# A nanobody against a clostridial NUDIX domain-containing protein

The target, a NUDIX domain-containing protein from Clostridia: MVQVAFYDRAEDSVYKFAVIGAKKDGRWLLCRHGKRNTWECPGGHREAGERIEDTAKRELFEETGAETYVLHPVCAYSCMRNGGEASFGMLYFAQIESLGILPDYEIAEVKCFDELPKEREFWTYPDIQPYLIEKLDSFIEKGLAKE

The starting nanobody, numbered sequentially like the target: QVQLQESGGGLVQAGGSLRLSCAASGNTFSIYIMGWYRQAPGKERELVASILSLGFPDYADSVKGRFTISRDNAKNTVYLQMNSLKPEDTAVYYCAASQNPFVVITPDSEEAYAYWGQGTQVTVSS

Backbone model:
Amino acid sequence: MVQVAFYDRAEDSVYKFAVIGAKKDGRWLLCRHGKRNTWECPGGHREAGERIEDTAKRELFEETGAETYVLHPVCAYSCMRNGGEASFGMLYFAQIESLGILPDYEIAEVKCFDELPKEREFWTYPDIQPYLIEKLDSFIEKGLAKE
Amino acid sequence: QVQLQESGGGLVQAGGSLRLSCAASGNTFSIYIMGWYRQAPGKERELVASILSLGFPDYADSVKGRFTISRDNAKNTVYLQMNSLKPEDTAVYYCAASQNPFVVITPDSEEAYAYWGQGTQVTVSS
């Protein structure tokens, strides 16, 4: 059992990782780890000395090659498996303007999707990432409507 | 204020099929999650299936491969196609909906759903 919860924000020190929902030209930008056949949002764990926004910018570059973009904080979220301790992450939305060459790290492929597959087998984290996408979609809709 | 109305329950022989429907009315904008719960006599109510507004489904282990949840957002309706029914599927089936994006897949997640239908009886005879 996996529980996902959303919060407006938390103290920076609480966040273990950042996840970035990225769009370019109206399409979702996802990445595939070289050792996997599944897709995920760009993201990763905070490194020593980083604020969580630094983590988000670094992971976005490392996992997509993004060069210019607008980054929006969306919310904090927590994940808890089988009643264990919750892990906290910060969710971002990035409007990608330009991509460079994909850096030679762990990600083998970056791809744009008009519609996201719904099958669990598509997603690296099928118990978490669909809920993040739903939250991102709601954030984008509300943000655009207010402007 | 969201109102939920279930339909499609009934009596069916083991191995048979039923299709449940749940229509939402009222202030149905921004419903993130719709789901089906069931309660057998003397048992706690349990999650059967849920579906997110973008169409991502999830299922209890006991029904995987037999039940399919789907959603028609234009009609504000969620469906549960139940195939290969077993006597242990006999229960009152409740539709539930939430505008809260928090999702809990266990029975203690009932608090995440703000709106509930009246229930529809499904009886599977052996």

All structures and outcomes here came from computational prediction, not from experiments.

## The loops facing the target's helix

The first mutant, P101L in CDR3, was expected to be a stronger binder than the start. The binder's Pro101 had only grazed target Phe6 and Lys135, whereas leucine packed against Lys135, probably because it reached farther. This mutant became the incumbent, the design to beat.

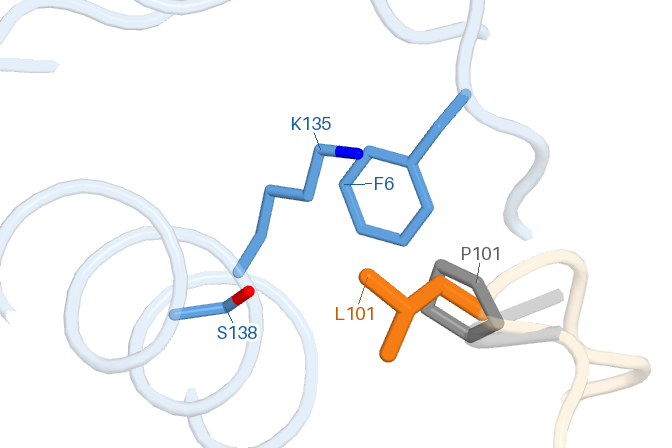
P101L near target Phe6, Lys135 and Ser138, with the old side chain gray, the new one orange and target residues blue. Each close-up shows one of several predicted models, with close polar atoms joined by dashes; a bond that most other predictions lack is treated as absent in the text.

Combining L52E, G55H and F56V in CDR2 with L101Y greatly reduced predicted binding. No reliable pose emerged, so no single swap could be blamed. The binder's Leu52 had rested on target Pro130, Tyr131 and Glu134, and its Phe56 on target Lys118, Trp123 and Pro130. An acid beside Glu134 and the loss of a ring were both plausible costs.

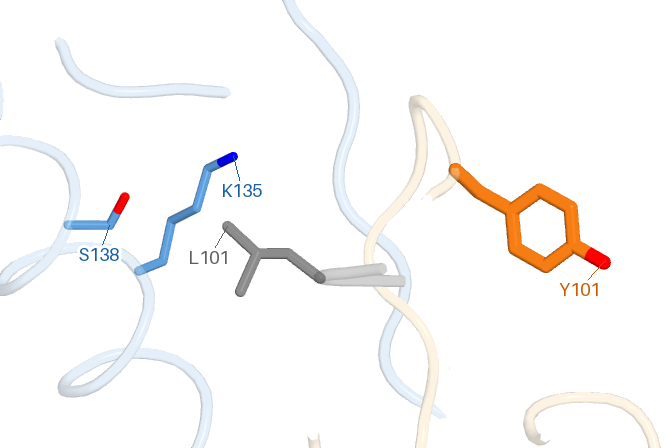
L101Y, laid onto the earlier design's pose, near target Lys135 and Ser138.

The set S53R, L54I, F56Y and V103N was computed to be favorable. The pose shifted, and the binder's Arg53 formed a salt bridge with target Glu141 on the helix's acidic face. Ile54 added packing on target Leu116, and Tyr56 hydrogen-bonded to the backbone of target Pro126. Asn103, however, lost valine's packing on target Tyr131. The credit was shared, and all four swaps were carried forward.

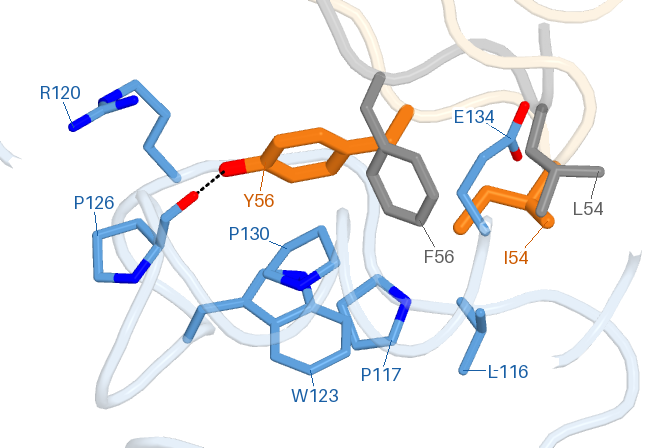
F56Y and L54I among target Leu116, Trp123, Pro126, Pro130 and Glu134.

With L101S, predicted binding was essentially unchanged. The binder's Leu101 had by now been packing on target Glu134, while serine made no lasting contact. Leucine apparently contributed little in this pose, and the incumbent stayed.

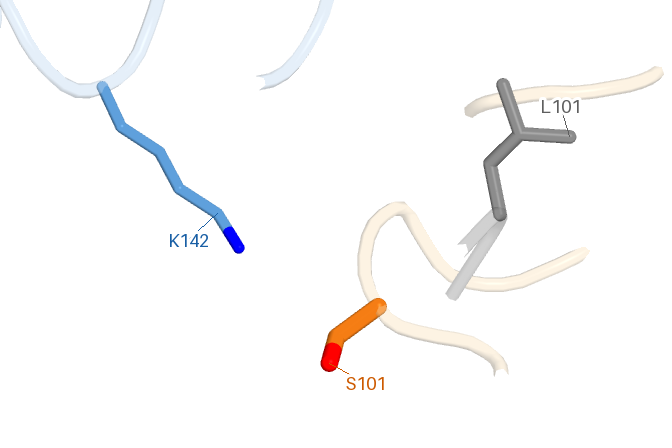
L101S near target Lys142, with the old binder laid onto the new pose.

P57A, L101F and T106S together improved predicted binding. The binder's Ala57 made a backbone-to-backbone hydrogen bond with target Lys118, where proline, lacking an amide hydrogen, had only packed. Phe101 spanned target Phe6, Glu134 and Lys135, and Ser106 lay against target Met1. Any of these might have helped, and the triple mutant became the incumbent.

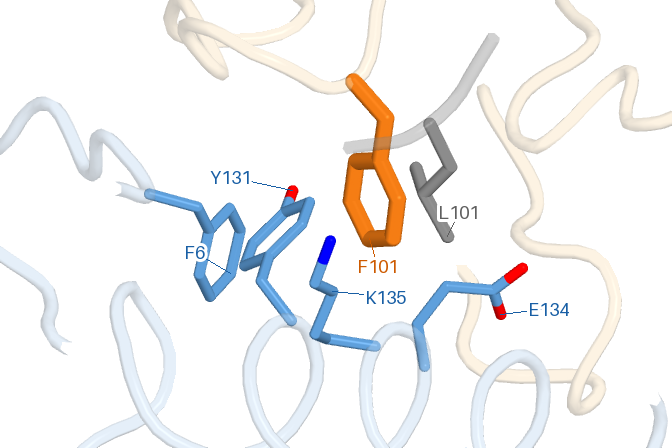
L101F beside target Phe6, Tyr131, Glu134 and Lys135.

## CDR3 and the target's N-terminal strand

A mutant carrying A57K, F101Y, S106F and P107G was expected to be a much weaker binder. Its Lys57 kept the backbone bond to target Lys118, but Tyr101 left target Phe6 and Lys135, packing on Glu134 and Ser138. The binder's Phe106 lay on target Val2 instead of Met1, and Gly107 may have loosened the loop. The individual effects could not be separated.

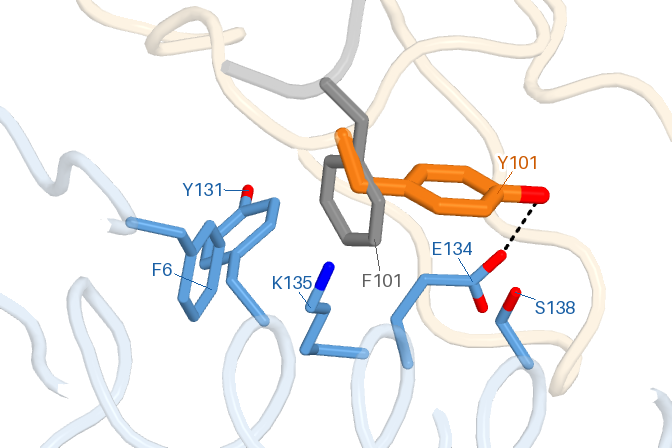
F101Y with target Phe6, Tyr131, Glu134, Lys135 and Ser138.

V104T alone reduced predicted binding. The binder's Val104 had packed on target Tyr131 and paired its backbone with target Val4. Threonine only skimmed the strand, and the backbone bond from binder Phe102 to target Phe6 also vanished. The two side chains are similar in shape, so replacing a methyl with a hydroxyl probably weakened a nonpolar contact that held the strands together.

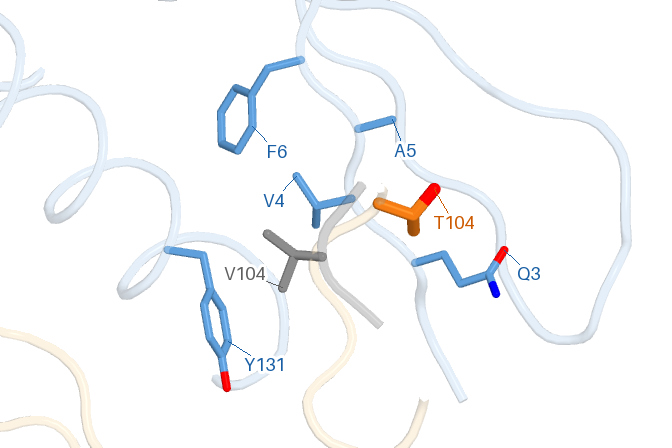
V104T near target Gln3, Val4, Ala5, Phe6 and Tyr131.

G55E, A57W and F101Y were computed to be strongly unfavorable as a group. The binder's Glu55 gained a salt bridge to target Lys118, and Trp57 packed on target Lys118 and Glu119. Yet Tyr101 held on only to target Phe6, while target Glu134 lost its salt bridge with binder Arg53 and its packing with binder Ile54. The new loop contacts apparently could not make up for a looser grip on the helix.

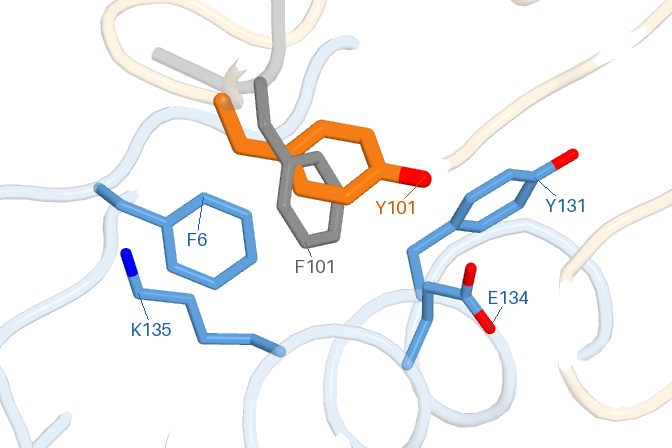
F101Y alongside target Phe6, Tyr131, Glu134 and Lys135.

## CDR2 between the target's loop and helix

The reversion Y56F was expected to give a weaker binder. The ring still packed on target Arg120, Trp123 and Pro130, but without the hydroxyl it lost the hydrogen bond to the backbone of target Pro126. It also left target Lys118 and Glu119, and CDR3's strand pairing rearranged. This suggested that the hydroxyl helped position the ring.

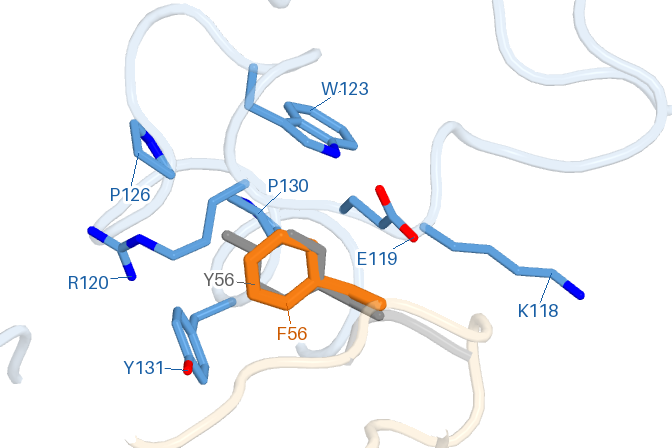
Y56F among target Lys118, Glu119, Arg120, Trp123, Pro126 and Pro130.

Predicted binding was sharply reduced by G55L, D58R and F101M, which left no trustworthy pose. The binder's Asp58 had formed a salt bridge with target Arg120, so arginine there could have turned attraction into repulsion. Added bulk at binder position 55 or the missing ring at 101 might also have mattered.

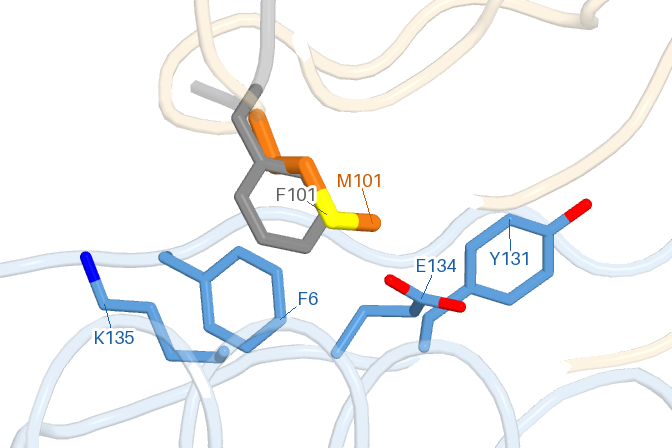
F101M near target Phe6, Tyr131, Glu134 and Lys135.

Another reversion, I54L, was computed to be unfavorable. Leucine kept the backbone hydrogen bond to target Glu134 and still packed on Glu134 and Asp137, but it lost target Leu116 and Ile133. Isoleucine, which branches closer to the backbone, seemed to fit this hydrophobic patch better.

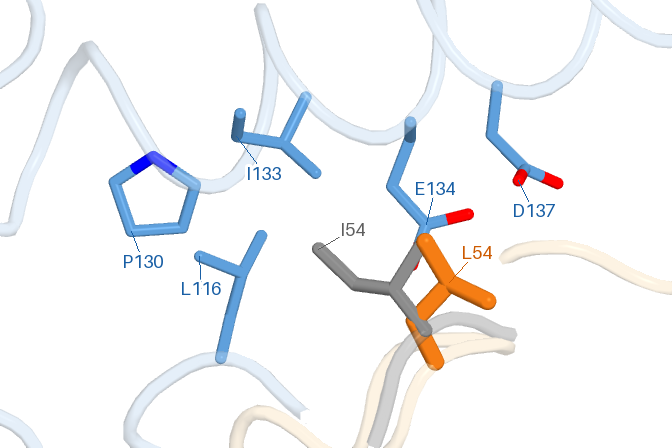
I54L beside target Leu116, Pro130, Ile133, Glu134 and Asp137.

The mutant with Y56R, F101T, F102V and S106D was expected to be a far weaker binder. It had no dependable pose, leaving the cause uncertain. The swaps removed three aromatic rings, including the well-packed ones at binder positions 56 and 101, and put a positive charge where tyrosine had touched target Lys118 and Arg120.

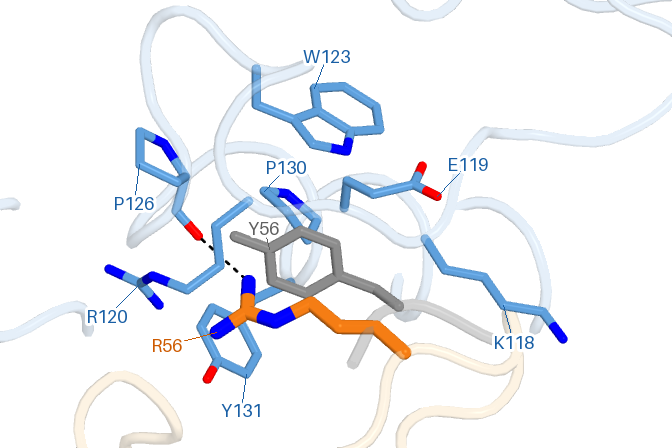
Y56R with target Lys118, Arg120, Trp123, Pro126 and Pro130.

## CDR1 and the aromatic contacts

I33L in CDR1 improved predicted binding. Neither side chain touched the target consistently, so direct contacts did not explain the result. Elsewhere, the binder's Val104 and Ser106 gained backbone hydrogen bonds with target Gln3 and Met1, respectively, and its Asn103 packed on target Val2. The swap may have indirectly adjusted how CDR3 sat, and it joined the incumbent.

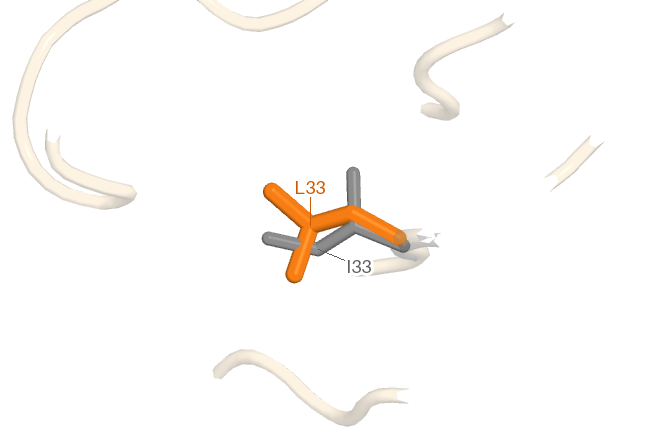
I33L, with no target residue close enough to be drawn.

Y56V was computed to be highly unfavorable. Valine still touched target Trp123 and Pro130 but lost the packing on Lys118, Glu119 and Arg120, as well as the hydrogen bond to Pro126. Alongside the milder loss with phenylalanine, this suggested that both the ring's reach and its hydroxyl counted.

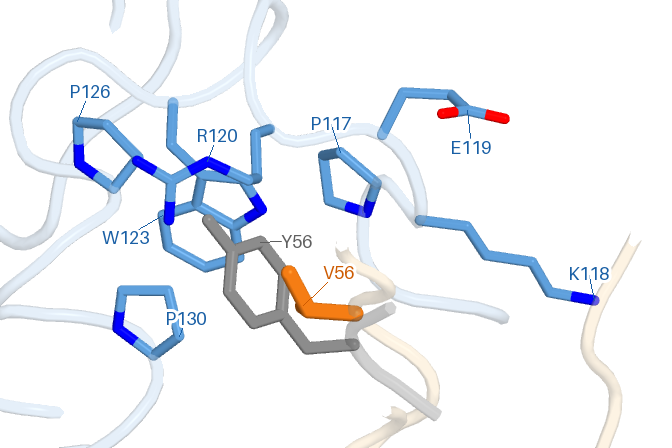
Y56V among target Lys118, Glu119, Arg120, Trp123, Pro126 and Pro130.

On its own, F101Y reduced predicted binding. Tyrosine gained a hydrogen bond to target Glu134 but gave up packing on target Phe6. The binder's Phe102 and Val104 also lost their backbone bonds to target Phe6 and Gln3, respectively. Here a hydroxyl seemed to cost more in strand pairing than it gained on the helix.

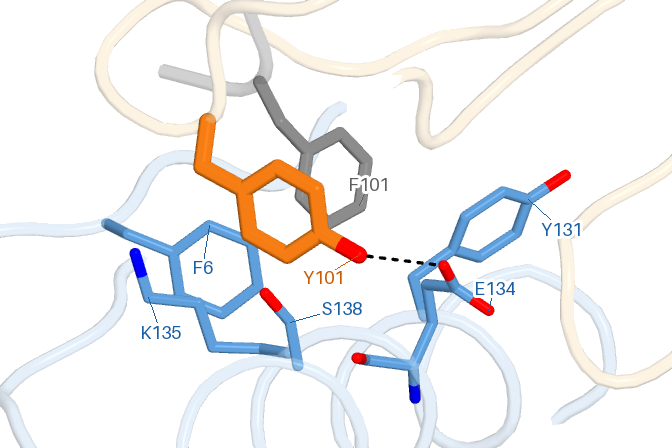
F101Y near target Phe6, Tyr131, Glu134, Lys135 and Ser138.

## The whole interface

The best design was the I33L mutant, which also carried S53R, L54I, F56Y, P57A, P101F, V103N and T106S. Its interface was modelled with confidence, and it was expected to be a much stronger binder than the start.

Its sequence: QVQLQESGGGLVQAGGSLRLSCAASGNTFSIYLMGWYRQAPGKERELVASILRIGYADYADSVKGRFTISRDNAKNTVYLQMNSLKPEDTAVYYCAASQNFFNVISPDSEEAYAYWGQGTQVTVSS

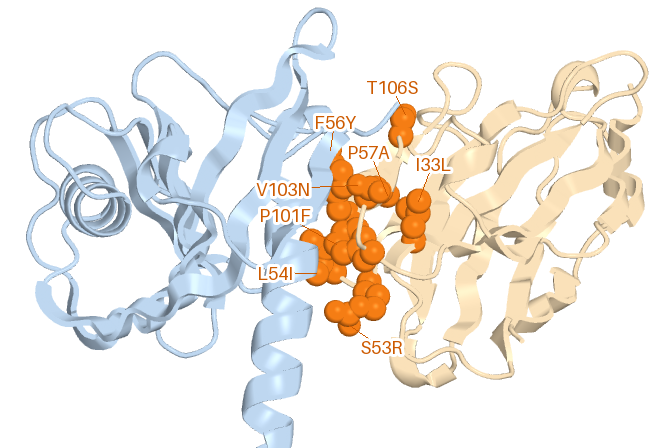
The final complex, with the target pale blue, the binder pale orange and side chains that differ from the start as orange spheres.

In CDR2, the predictions favored tyrosine at 56, packed against target Trp123 and Pro130 and bonded to the Pro126 backbone, and isoleucine at 54 against target Leu116 and Ile133. The best design also had Arg53 facing target Glu134, Asp137 and Glu141, Ala57 pairing with the target's Lys118 backbone, and Asp58 opposite target Arg120, though none of these was tested alone.

In CDR3, the predictions favored backbone pairing with the target from Met1 to Phe6, supported by nonpolar Val104 on target Tyr131 and by Phe101 bridging the target's strand and helix. Leucine at binder position 33 appeared to help indirectly.

They argued against valine or phenylalanine at binder position 56, leucine at 54, threonine at 104 and tyrosine at 101. Replacing the binder's Gly55 or reversing the charge of its Asp58 also looked risky, but only on evidence from combined swaps.